Student: How can an antibody grip a surface where acidic and basic side chains crowd around hydrophobic ones? Covering the hydrophobic groups can also strip water from the charges. The target here is a TIGR03792 family protein from an unclassified Synechococcus.

Its sequence is: MSDQPIAIEHLCFRVPPGGQRAFVLQDEQVWGPALHQQPGFLGKEVWLDAEDPELVHLIIRWASHAAWKAFPSEQAEALDRQMRPFYVRLEQAREYQLWQPDLLGEGQA

The starting antibody Fv is: VH: QVQLVQSGAEVKKPGASVKVSCKAFGYTFRLTKRHWVRQAPGQGLEWVGWILIDIGRTNYAQKFQGRVTMTRDTSISTAYMELSRLRSDDTAVYYCARSFFSSSNAHIWGQGTMVTVSS VL: DIQMTQSPSSVSASVGDRVTIACRASESTYGSINWYQQRPGKAPQLLIYATNHLKSGVPSRFSGSGSGTDFTLTINSLQPEDFATYYCQQGYRTPLTFGGGTKLEIK

Predicted structure:
């Protein structure tokens, strides 16, 4: 098993008024296939902001920080070009490590 | 196809400030970092900092904290680095470089701007 | 700060040789190691990212490897255009840091 922790990518996009659905559909069409082909991609969740209807949160899980950073910048920039009409700006970009306990406990008892 | 073009060489006296520009030509991606990296004559590469173009958030190496300011004007696709209270050891070629906003691998570089600080 | 130690500082080799350049991080970078080539009088150019991924257009004679804190750049079958200085760079944590460089001189 990898000793690297799971890396979490958190993006928050502002979309045009009423544009959340259009953004989510475009994101699935544009980024979905590319991410599924990328080694180490574990999954993506889309969160619609509960307080601001113009915000869309993307939570992306990677097997490791290295797997995430291996995504080619040139490909990412090309995919973003297809996304540009669907968002106003990026509001937040944060990185996290998922806390992962070792396999301890029950198996020993 | 994307190209970064920097402002011309500068000669400054100790204590002055310099502002270097970095204009993007071709398709401009606002979801990018502009890194600034310097290289003193005959020396290696030294990271000064970056700015996230869309958000405007900056990150500076501690060595430059308090003397460097990085800004951008997205309407003209231009990033800036201003370094104040110049010293002779700030003499270097200053490069701007671009990565995707979530990356730190700079795949596009400007041609460099020579800044000479002499009394 | 993560310090990057690069060795050797220079190497002389002949066309056709295999050259290996080492880079050591002071702490784990989780494979976030990039390699740049800088020809005299030119800006650096990205060769390899994330330890072992070649940037588009980079010849396959270049390869990267490593894990933990120890990383290498290898040039198989050295060519005249490979005369340059090579830098490793960690991209894991700010401040981003470079190795001291390796100047490759062709005999």
């Amino acid at each position: 098993m990898s000793d690297q922790p799971i890396a979490i990518e958190h993006l928050c996009f502002r979309v045009p008024p009423g544009g959340q659905r259009a953004f989510v559909l475009q994101d699935e069409q544009v980024w979905g296939p590319a991410l599924h082909q990328q080694p180490g991609f574990l999954g993506k969740e889309v969160w619609l902001d509960a307080e601001d209807p113009e915000l869309v949160h993307l939570i992306i899980r990677w097997a490791s920080h290295a797997a995430w950073k291996a995504f080619p910048s040139e490909q990412a920039e090309a995919l973003d070009r297809q996304m540009r009409p669907f968002y106003v700006r990026l509001e937040q970009a944060r990185e996290y490590q998922l806390w992962q306990p070792d396999l301890l406990g029950e198996g020993q008892a | 196809q994307v190209q970064l073009v920097q402002s011309g060489a500068e000669v400054k006296k100790p204590g002055a400030s310099v502002k270097v520009s970095c204009k993007a030509f071709g398709y401009t991606f606002r979801l990018t970092k502009r890194h600034w990296v310097r290289q003193a004559p005959g020396q290696g590469l030294e990271w000064v900092g970056w700015i996230l173009i869309d958000i405007g958030r900056t990150n500076y190496a501690q060595k430059f904290q308090g003397r460097v300011t990085m800004t951008r004007d997205t309407s003209i696709s231009t990033a800036y680095m201003e370094l104040s209270r110049l010293r002779s050891d700030d003499t270097a070629v200053y490069y701007c470089a671009r990565s995707f906003f979530s990356s730190s691998n700079a795949h596009i570089w400007g041609q460099g701007t020579m800044v000479t600080v002499s009394s | 700060d993560i310090q990057m130690t690069q060795s050797p500082s220079s190497v002389s080799a002949s066309v056709g040789d295999r050259v290996t350049i080492a880079c050591r991080a002071s702490e784990s970078t989780y494979g976030s190691i990039n390699w740049y080539q800088q020809r005299p009088g030119k800006a650096p150019q990205l060769l390899i990212y994330a330890t072992n991924h070649l940037k588009s257009g980079v010849p396959s004679r270049f390869s990267g490897s490593g894990s933990g804190t120890d990383f290498t750049l290898t040039i198989n079958s050295l060519q005249p255009e490979d005369f340059a200085t090579y830098y490793c760079q960690q991209g894991y944590r700010t401040p981003l840091t470079f190795g001291g460089g390796t100047k490759l001189e062709i005999k």

Tutor: We can weigh that balance by comparing each design with the reference, the best design so far. All structures and effects come from a computational prediction of the interface, and none is confirmed by experiment. Numbering runs sequentially along each chain, not by an antibody scheme.

Student: In CDR-H3, heavy Phe100 lies against the target's helical Ser73, Ala76, Glu77 and Asp80. What does F100Y do?

Tutor: It is predicted to improve binding and becomes the reference. Tyrosine keeps only the Ala76 and Glu77 contacts and shows no new hydrogen bond, so the contacts leave the gain unexplained.

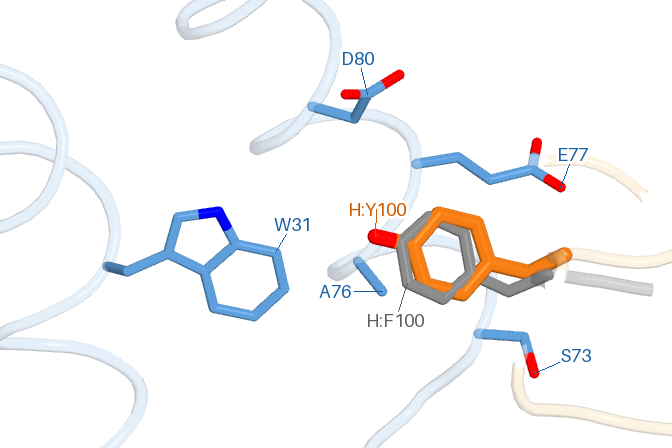
Heavy F100Y, with the old side chain gray, the new one orange, and target Trp31, Ser73, Ala76, Glu77 and Asp80 blue. Dashes in these pictures mark polar contacts in a single prediction; the description keeps to bonds found in a majority of the models.

Student: Heavy Leu31, in CDR-H1, sits among target Phe13, Asp80, Tyr87 and Leu90. What about L31I?

Tutor: The calculation disfavors it. Isoleucine loses Phe13 while keeping the others, probably because branching nearer the backbone fits this largely hydrophobic patch less well.

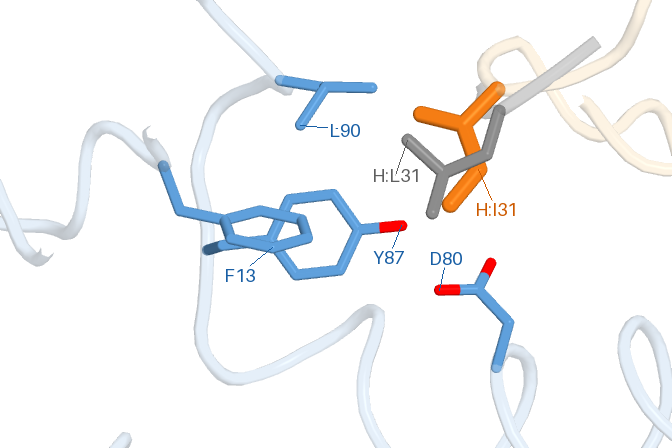
Heavy L31I beside target Phe13, Asp80, Tyr87 and Leu90.

Student: Light Tyr30, in CDR-L1, touches target Gln4 and Ala66. How does Y30W fare?

Tutor: It is expected to reduce affinity. Tryptophan keeps Gln4 but trades Ala66 for Pro5, suggesting that the larger ring settles less usefully, away from the helix.

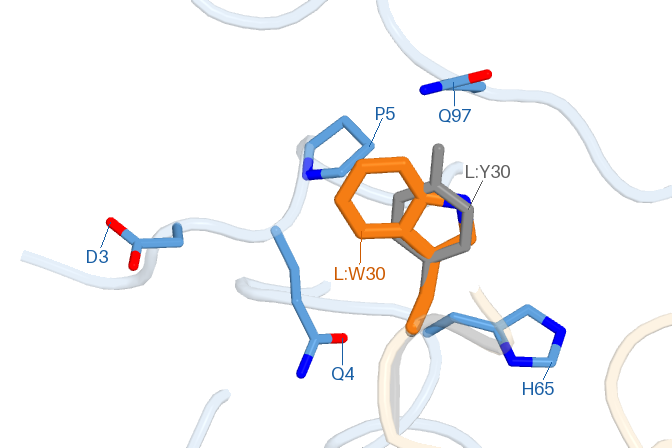
Light Y30W near target Gln4, Pro5 and His65, with the old binder laid onto the new pose.

Student: Heavy Asp54, in CDR-H2, contacts target Arg89 and Leu90 and hydrogen-bonds to the Leu90 backbone. And D54M?

Tutor: That is predicted to impair binding. Methionine adds target Tyr87, but the backbone bond disappears, as does one from heavy Arg30 to target Val88. Extra packing apparently cannot replace these bonds to the strand.

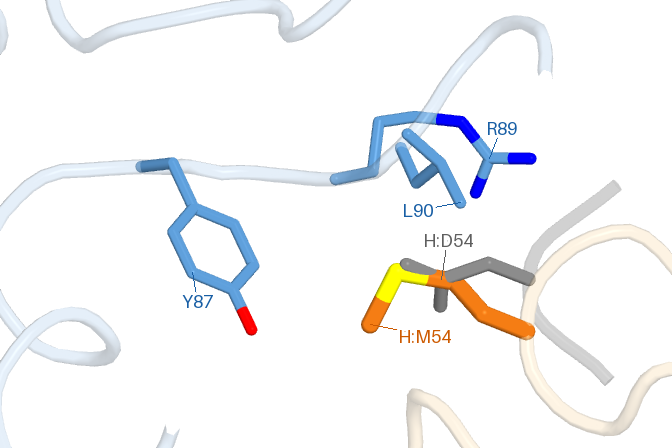
Heavy D54M with target Tyr87, Arg89 and Leu90.

Student: Heavy Arg98, in CDR-H3, forms a salt bridge with target Glu77. What happens with R98G?

Tutor: It is disfavored by the calculation. Glycine makes no lasting contact, and heavy Tyr27 shifts from target Arg81 and Arg84 to Glu77. Either the missing bridge or a looser loop could be responsible.

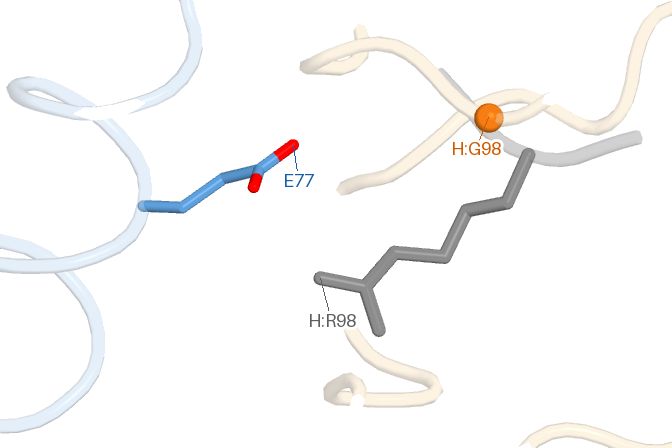
Heavy R98G beside target Glu77.

Student: And if heavy R98N replaces that same bridging arginine?

Tutor: Predicted binding is about unchanged, so the reference keeps arginine. Asparagine also lacks a stable contact, which suggests that the bridge is dispensable and that glycine's cost lies in loop shape or flexibility.

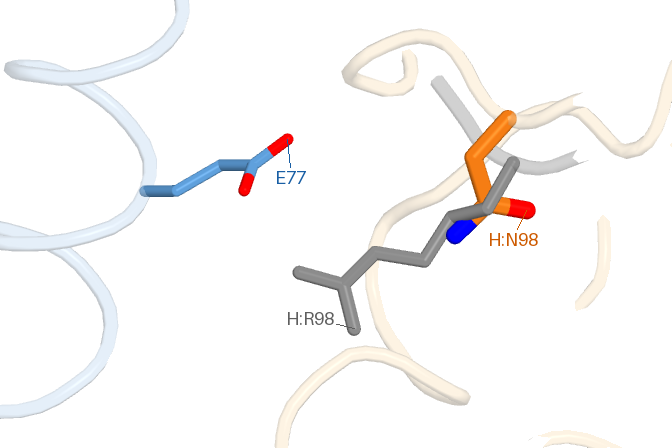
Heavy R98N beside target Glu77.

Student: Heavy Tyr27, in CDR-H1, hydrogen-bonds to target Asp80 and rests on Arg81 and Arg84. What does Y27A do?

Tutor: The calculation is essentially indifferent, and tyrosine stays. Alanine gives up all those contacts, so they may contribute little net benefit.

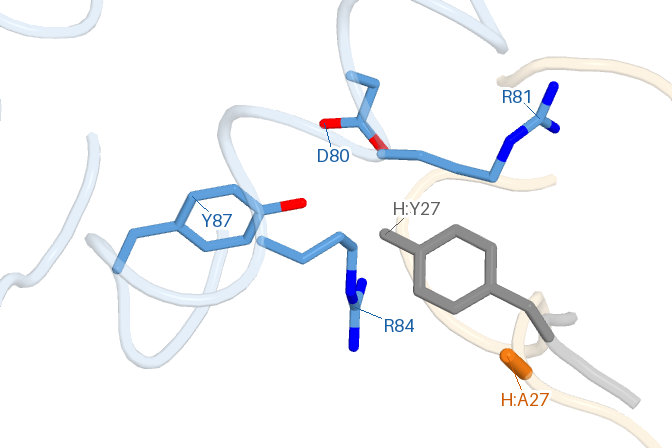
Heavy Y27A with target Asp80, Arg81, Arg84 and Tyr87.

Student: Heavy Tyr100 lies on target Ala76 and Glu77. How about Y100S?

Tutor: It is expected to reduce affinity sharply. Serine hydrogen-bonds to target Ser73, but the ring's packing is gone, and heavy Phe101 loses target Leu90. A small polar group seems a poor replacement for an aromatic face along this helix.

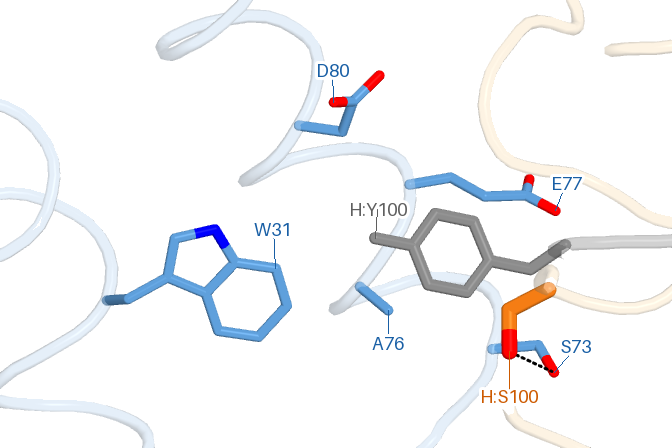
Heavy Y100S among target Trp31, Ser73, Ala76, Glu77 and Asp80.

Student: Back at heavy Leu31, against target Phe13, Asp80, Tyr87 and Leu90, what about L31Y?

Tutor: The calculation strongly disfavors it. Tyrosine touches only target Arg84 and Tyr87, and heavy Asp54 loses its backbone bond to Leu90. The ring probably cannot fit where leucine does.

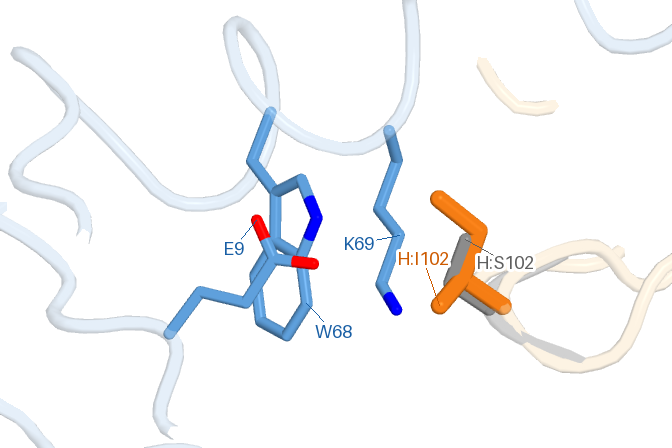
Heavy S102I with target Glu9, Trp68 and Lys69.

Student: That serine, heavy Ser102 in CDR-H3, bonds through its backbone to target Lys69. What follows from S102I?

Tutor: Binding is predicted to suffer. Isoleucine keeps the bond and adds contact with target Trp68, so the contacts do not explain the loss. A bulky, branched residue may strain the loop.

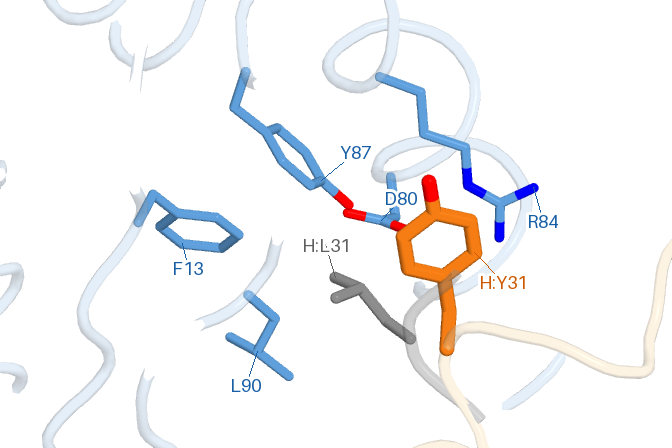
Heavy L31Y among target Phe13, Asp80, Arg84, Tyr87 and Leu90.

Student: Heavy His107, in CDR-H3, hydrogen-bonds to target Glu77. What of H107I?

Tutor: Expected affinity stays about level, and histidine is retained. Isoleucine only grazes target Ser73, Glu74 and Glu77, but a new backbone hydrogen bond between heavy Tyr100 and Glu77 may compensate.

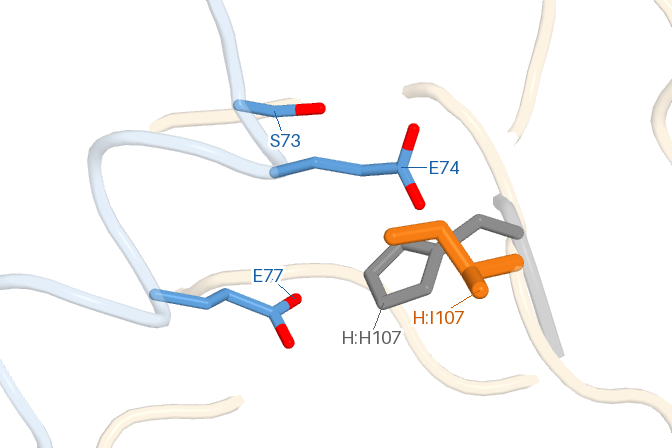
Heavy H107I near target Ser73, Glu74 and Glu77.

Student: Nearby, heavy Asn105 hydrogen-bonds to target Ser73. How does N105L do?

Tutor: It is predicted to impair binding severely. Leucine hardly reaches Ser73, and heavy Leu31 loses target Phe13. A nonpolar side chain cannot supply the bond and may also disturb how the binder sits.

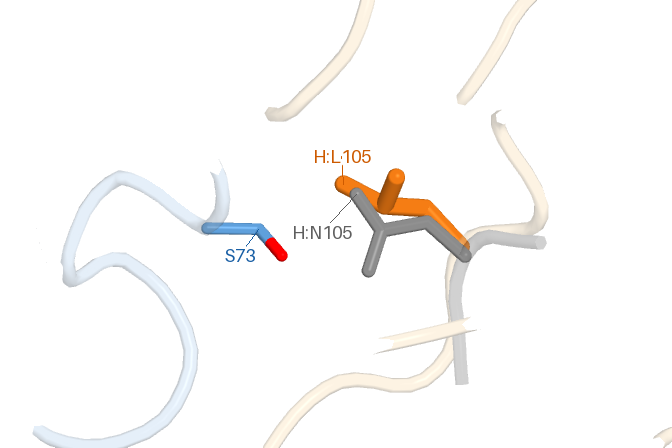
Heavy N105L beside target Ser73.

Student: Heavy Arg57, in CDR-H2, bonds to the backbone of target Ala93 but sits near the like charge of Arg94. What does R57H bring?

Tutor: The substitution is expected to reduce affinity. Histidine holds no steady contact, so arginine's reach to the backbone seems worth the repulsion.

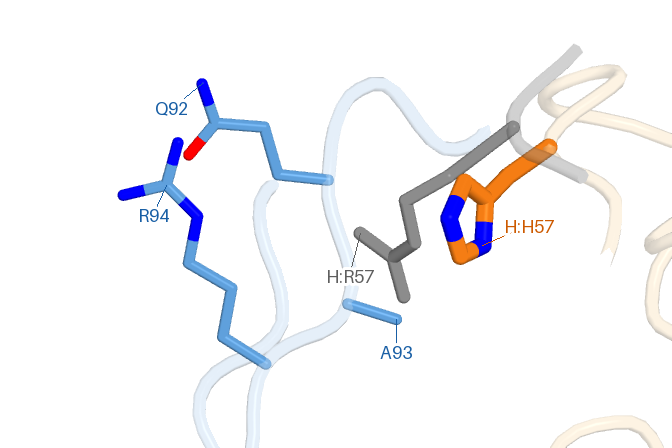
Heavy R57H with target Gln92, Ala93 and Arg94.

Student: Heavy Phe101, in CDR-H3, presses against target Leu11, Leu90 and Ala93. And F101V?

Tutor: It is favored by the calculation and joins F100Y in the reference. Valine only brushes Leu90 and Ala93, while heavy Phe29 gains target Glu77 and heavy Arg30 gains target Arg89. Less bulk may let neighboring loops settle. Heavy Asn105 also loses its Ser73 bond, so that bond alone may not explain N105L.

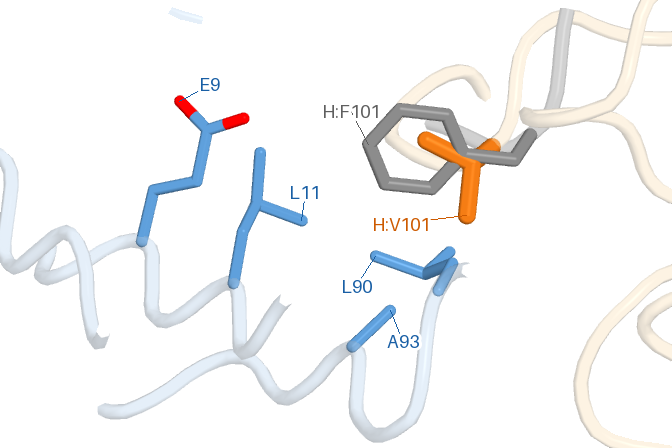
Heavy F101V among target Glu9, Leu11, Leu90 and Ala93.

Student: Heavy Arg30 now touches target Arg84 and Arg89, both positive, and bonds to the Val88 backbone. What about R30F?

Tutor: It is predicted to impair binding. Phenylalanine merely skims Arg84, the backbone bond goes, and neighboring residues lose packing. Again, a bond to the strand appears to outweigh nearby like charges.

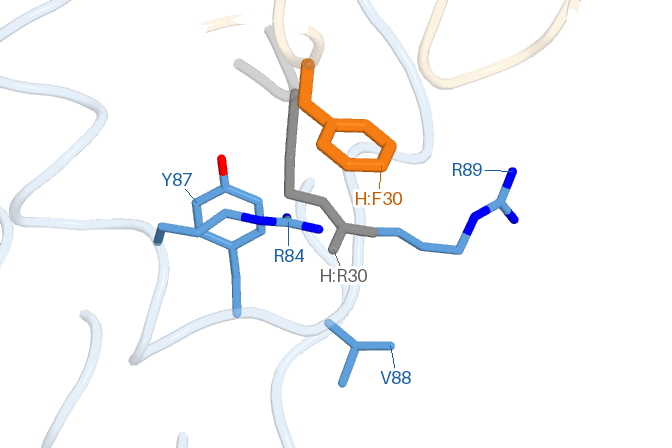
Heavy R30F with target Arg84, Tyr87, Val88 and Arg89.

Student: In this reference, heavy Tyr27 touches just target Arg81. What does Y27F do?

Tutor: The calculation disfavors it. Phenylalanine has no lasting contact, and heavy Arg30 loses target Arg89. Since alanine is tolerated in the earlier reference, this need not mean the hydroxyl is essential, and the cause remains unclear.

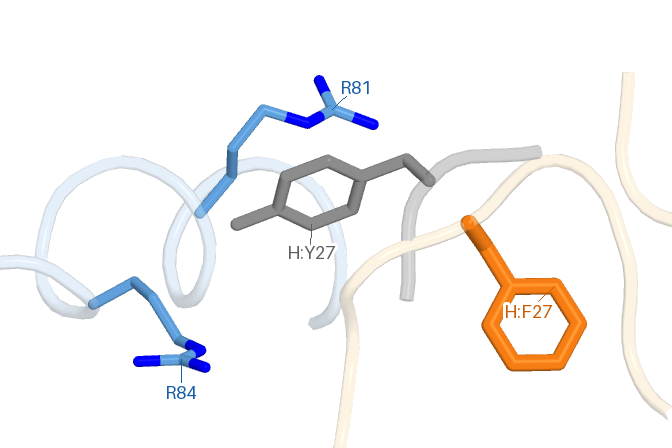
Heavy Y27F near target Arg81 and Arg84.

Student: Heavy Tyr100 now meets target Trp31 as well as Ala76 and Glu77. How does Y100H compare?

Tutor: Affinity is expected to fall. Histidine keeps Ala76 and hydrogen-bonds to target Asp80, but loses Trp31 and Glu77. As with serine, a polar bond seems not to repay the loss of the larger ring.

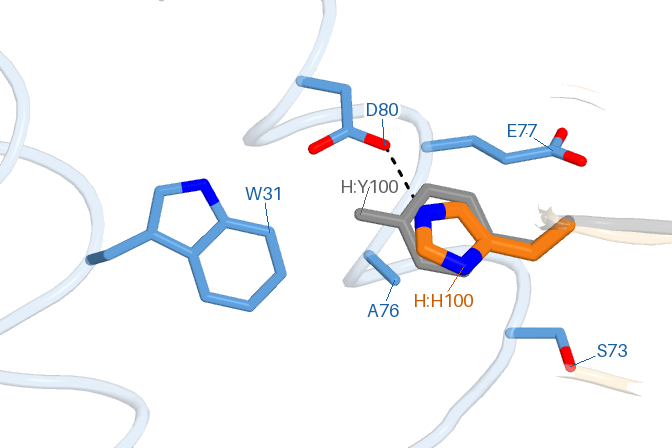
Heavy Y100H among target Trp31, Ser73, Ala76, Glu77 and Asp80.

Student: Light Gly91, in CDR-L3, scarcely contacts target His65. What happens with G91I?

Tutor: It is expected to enhance affinity and is carried forward. Isoleucine lies against target Lys69, plausibly filling space beside the lysine's hydrocarbon stem. Heavy Lys33 also gains a salt bridge with target Glu95, and heavy Val101 settles onto target Leu90.

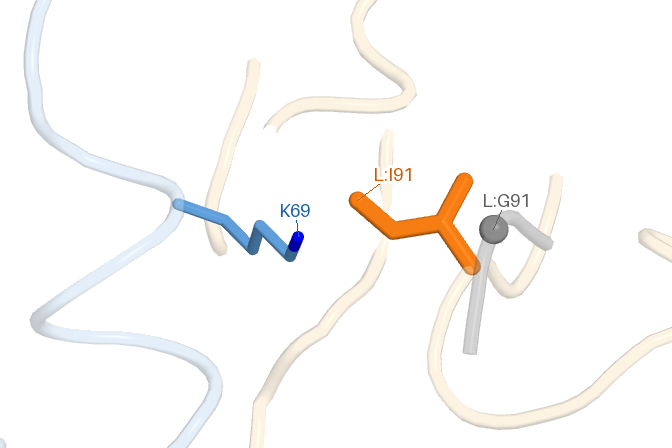
Light G91I beside target Lys69.

Student: Which design is best overall?

Tutor: The one with heavy F100Y + heavy F101V + light G91I. It is predicted to bind far better than the start, with a confidently modelled interface.

Its sequence is: VH: QVQLVQSGAEVKKPGASVKVSCKAFGYTFRLTKRHWVRQAPGQGLEWVGWILIDIGRTNYAQKFQGRVTMTRDTSISTAYMELSRLRSDDTAVYYCARSYVSSSNAHIWGQGTMVTVSS VL: DIQMTQSPSSVSASVGDRVTIACRASESTYGSINWYQQRPGKAPQLLIYATNHLKSGVPSRFSGSGSGTDFTLTINSLQPEDFATYYCQQIYRTPLTFGGGTKLEIK

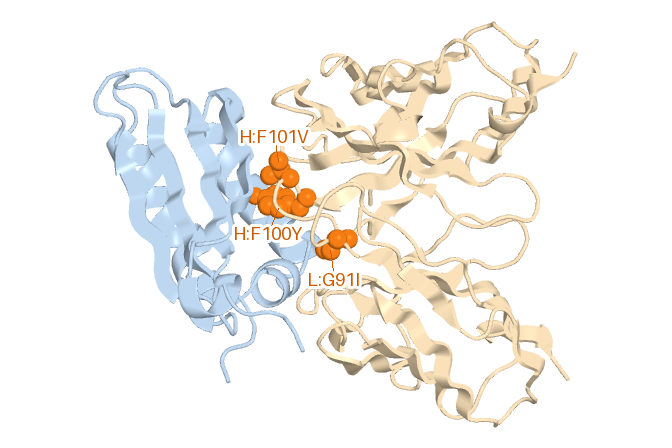
The whole final complex, with the target pale blue, the binder pale orange and the substituted side chains as orange spheres.

Student: So what does this target want from a binder?

Tutor: Along the target's helices, the predictions favor a large aromatic ring at heavy 100, preferably tyrosine, and isoleucine at light 91 against target Lys69. Around target Phe13 and Leu90 they favor fit over bulk, with leucine at heavy 31 and valine at heavy 101. They also favor keeping heavy Arg30, Asp54 and Arg57, which hydrogen-bond to the target's strand backbone, along with the small polar heavy Ser102 and Asn105.

Heavy 27, 98 and 107 tolerate alanine, asparagine and isoleucine respectively, without predicted gain. The calculation argues against glycine at heavy 98, phenylalanine at heavy 27, tryptophan at light 30, and trading bonds to the target's backbone for hydrophobic bulk.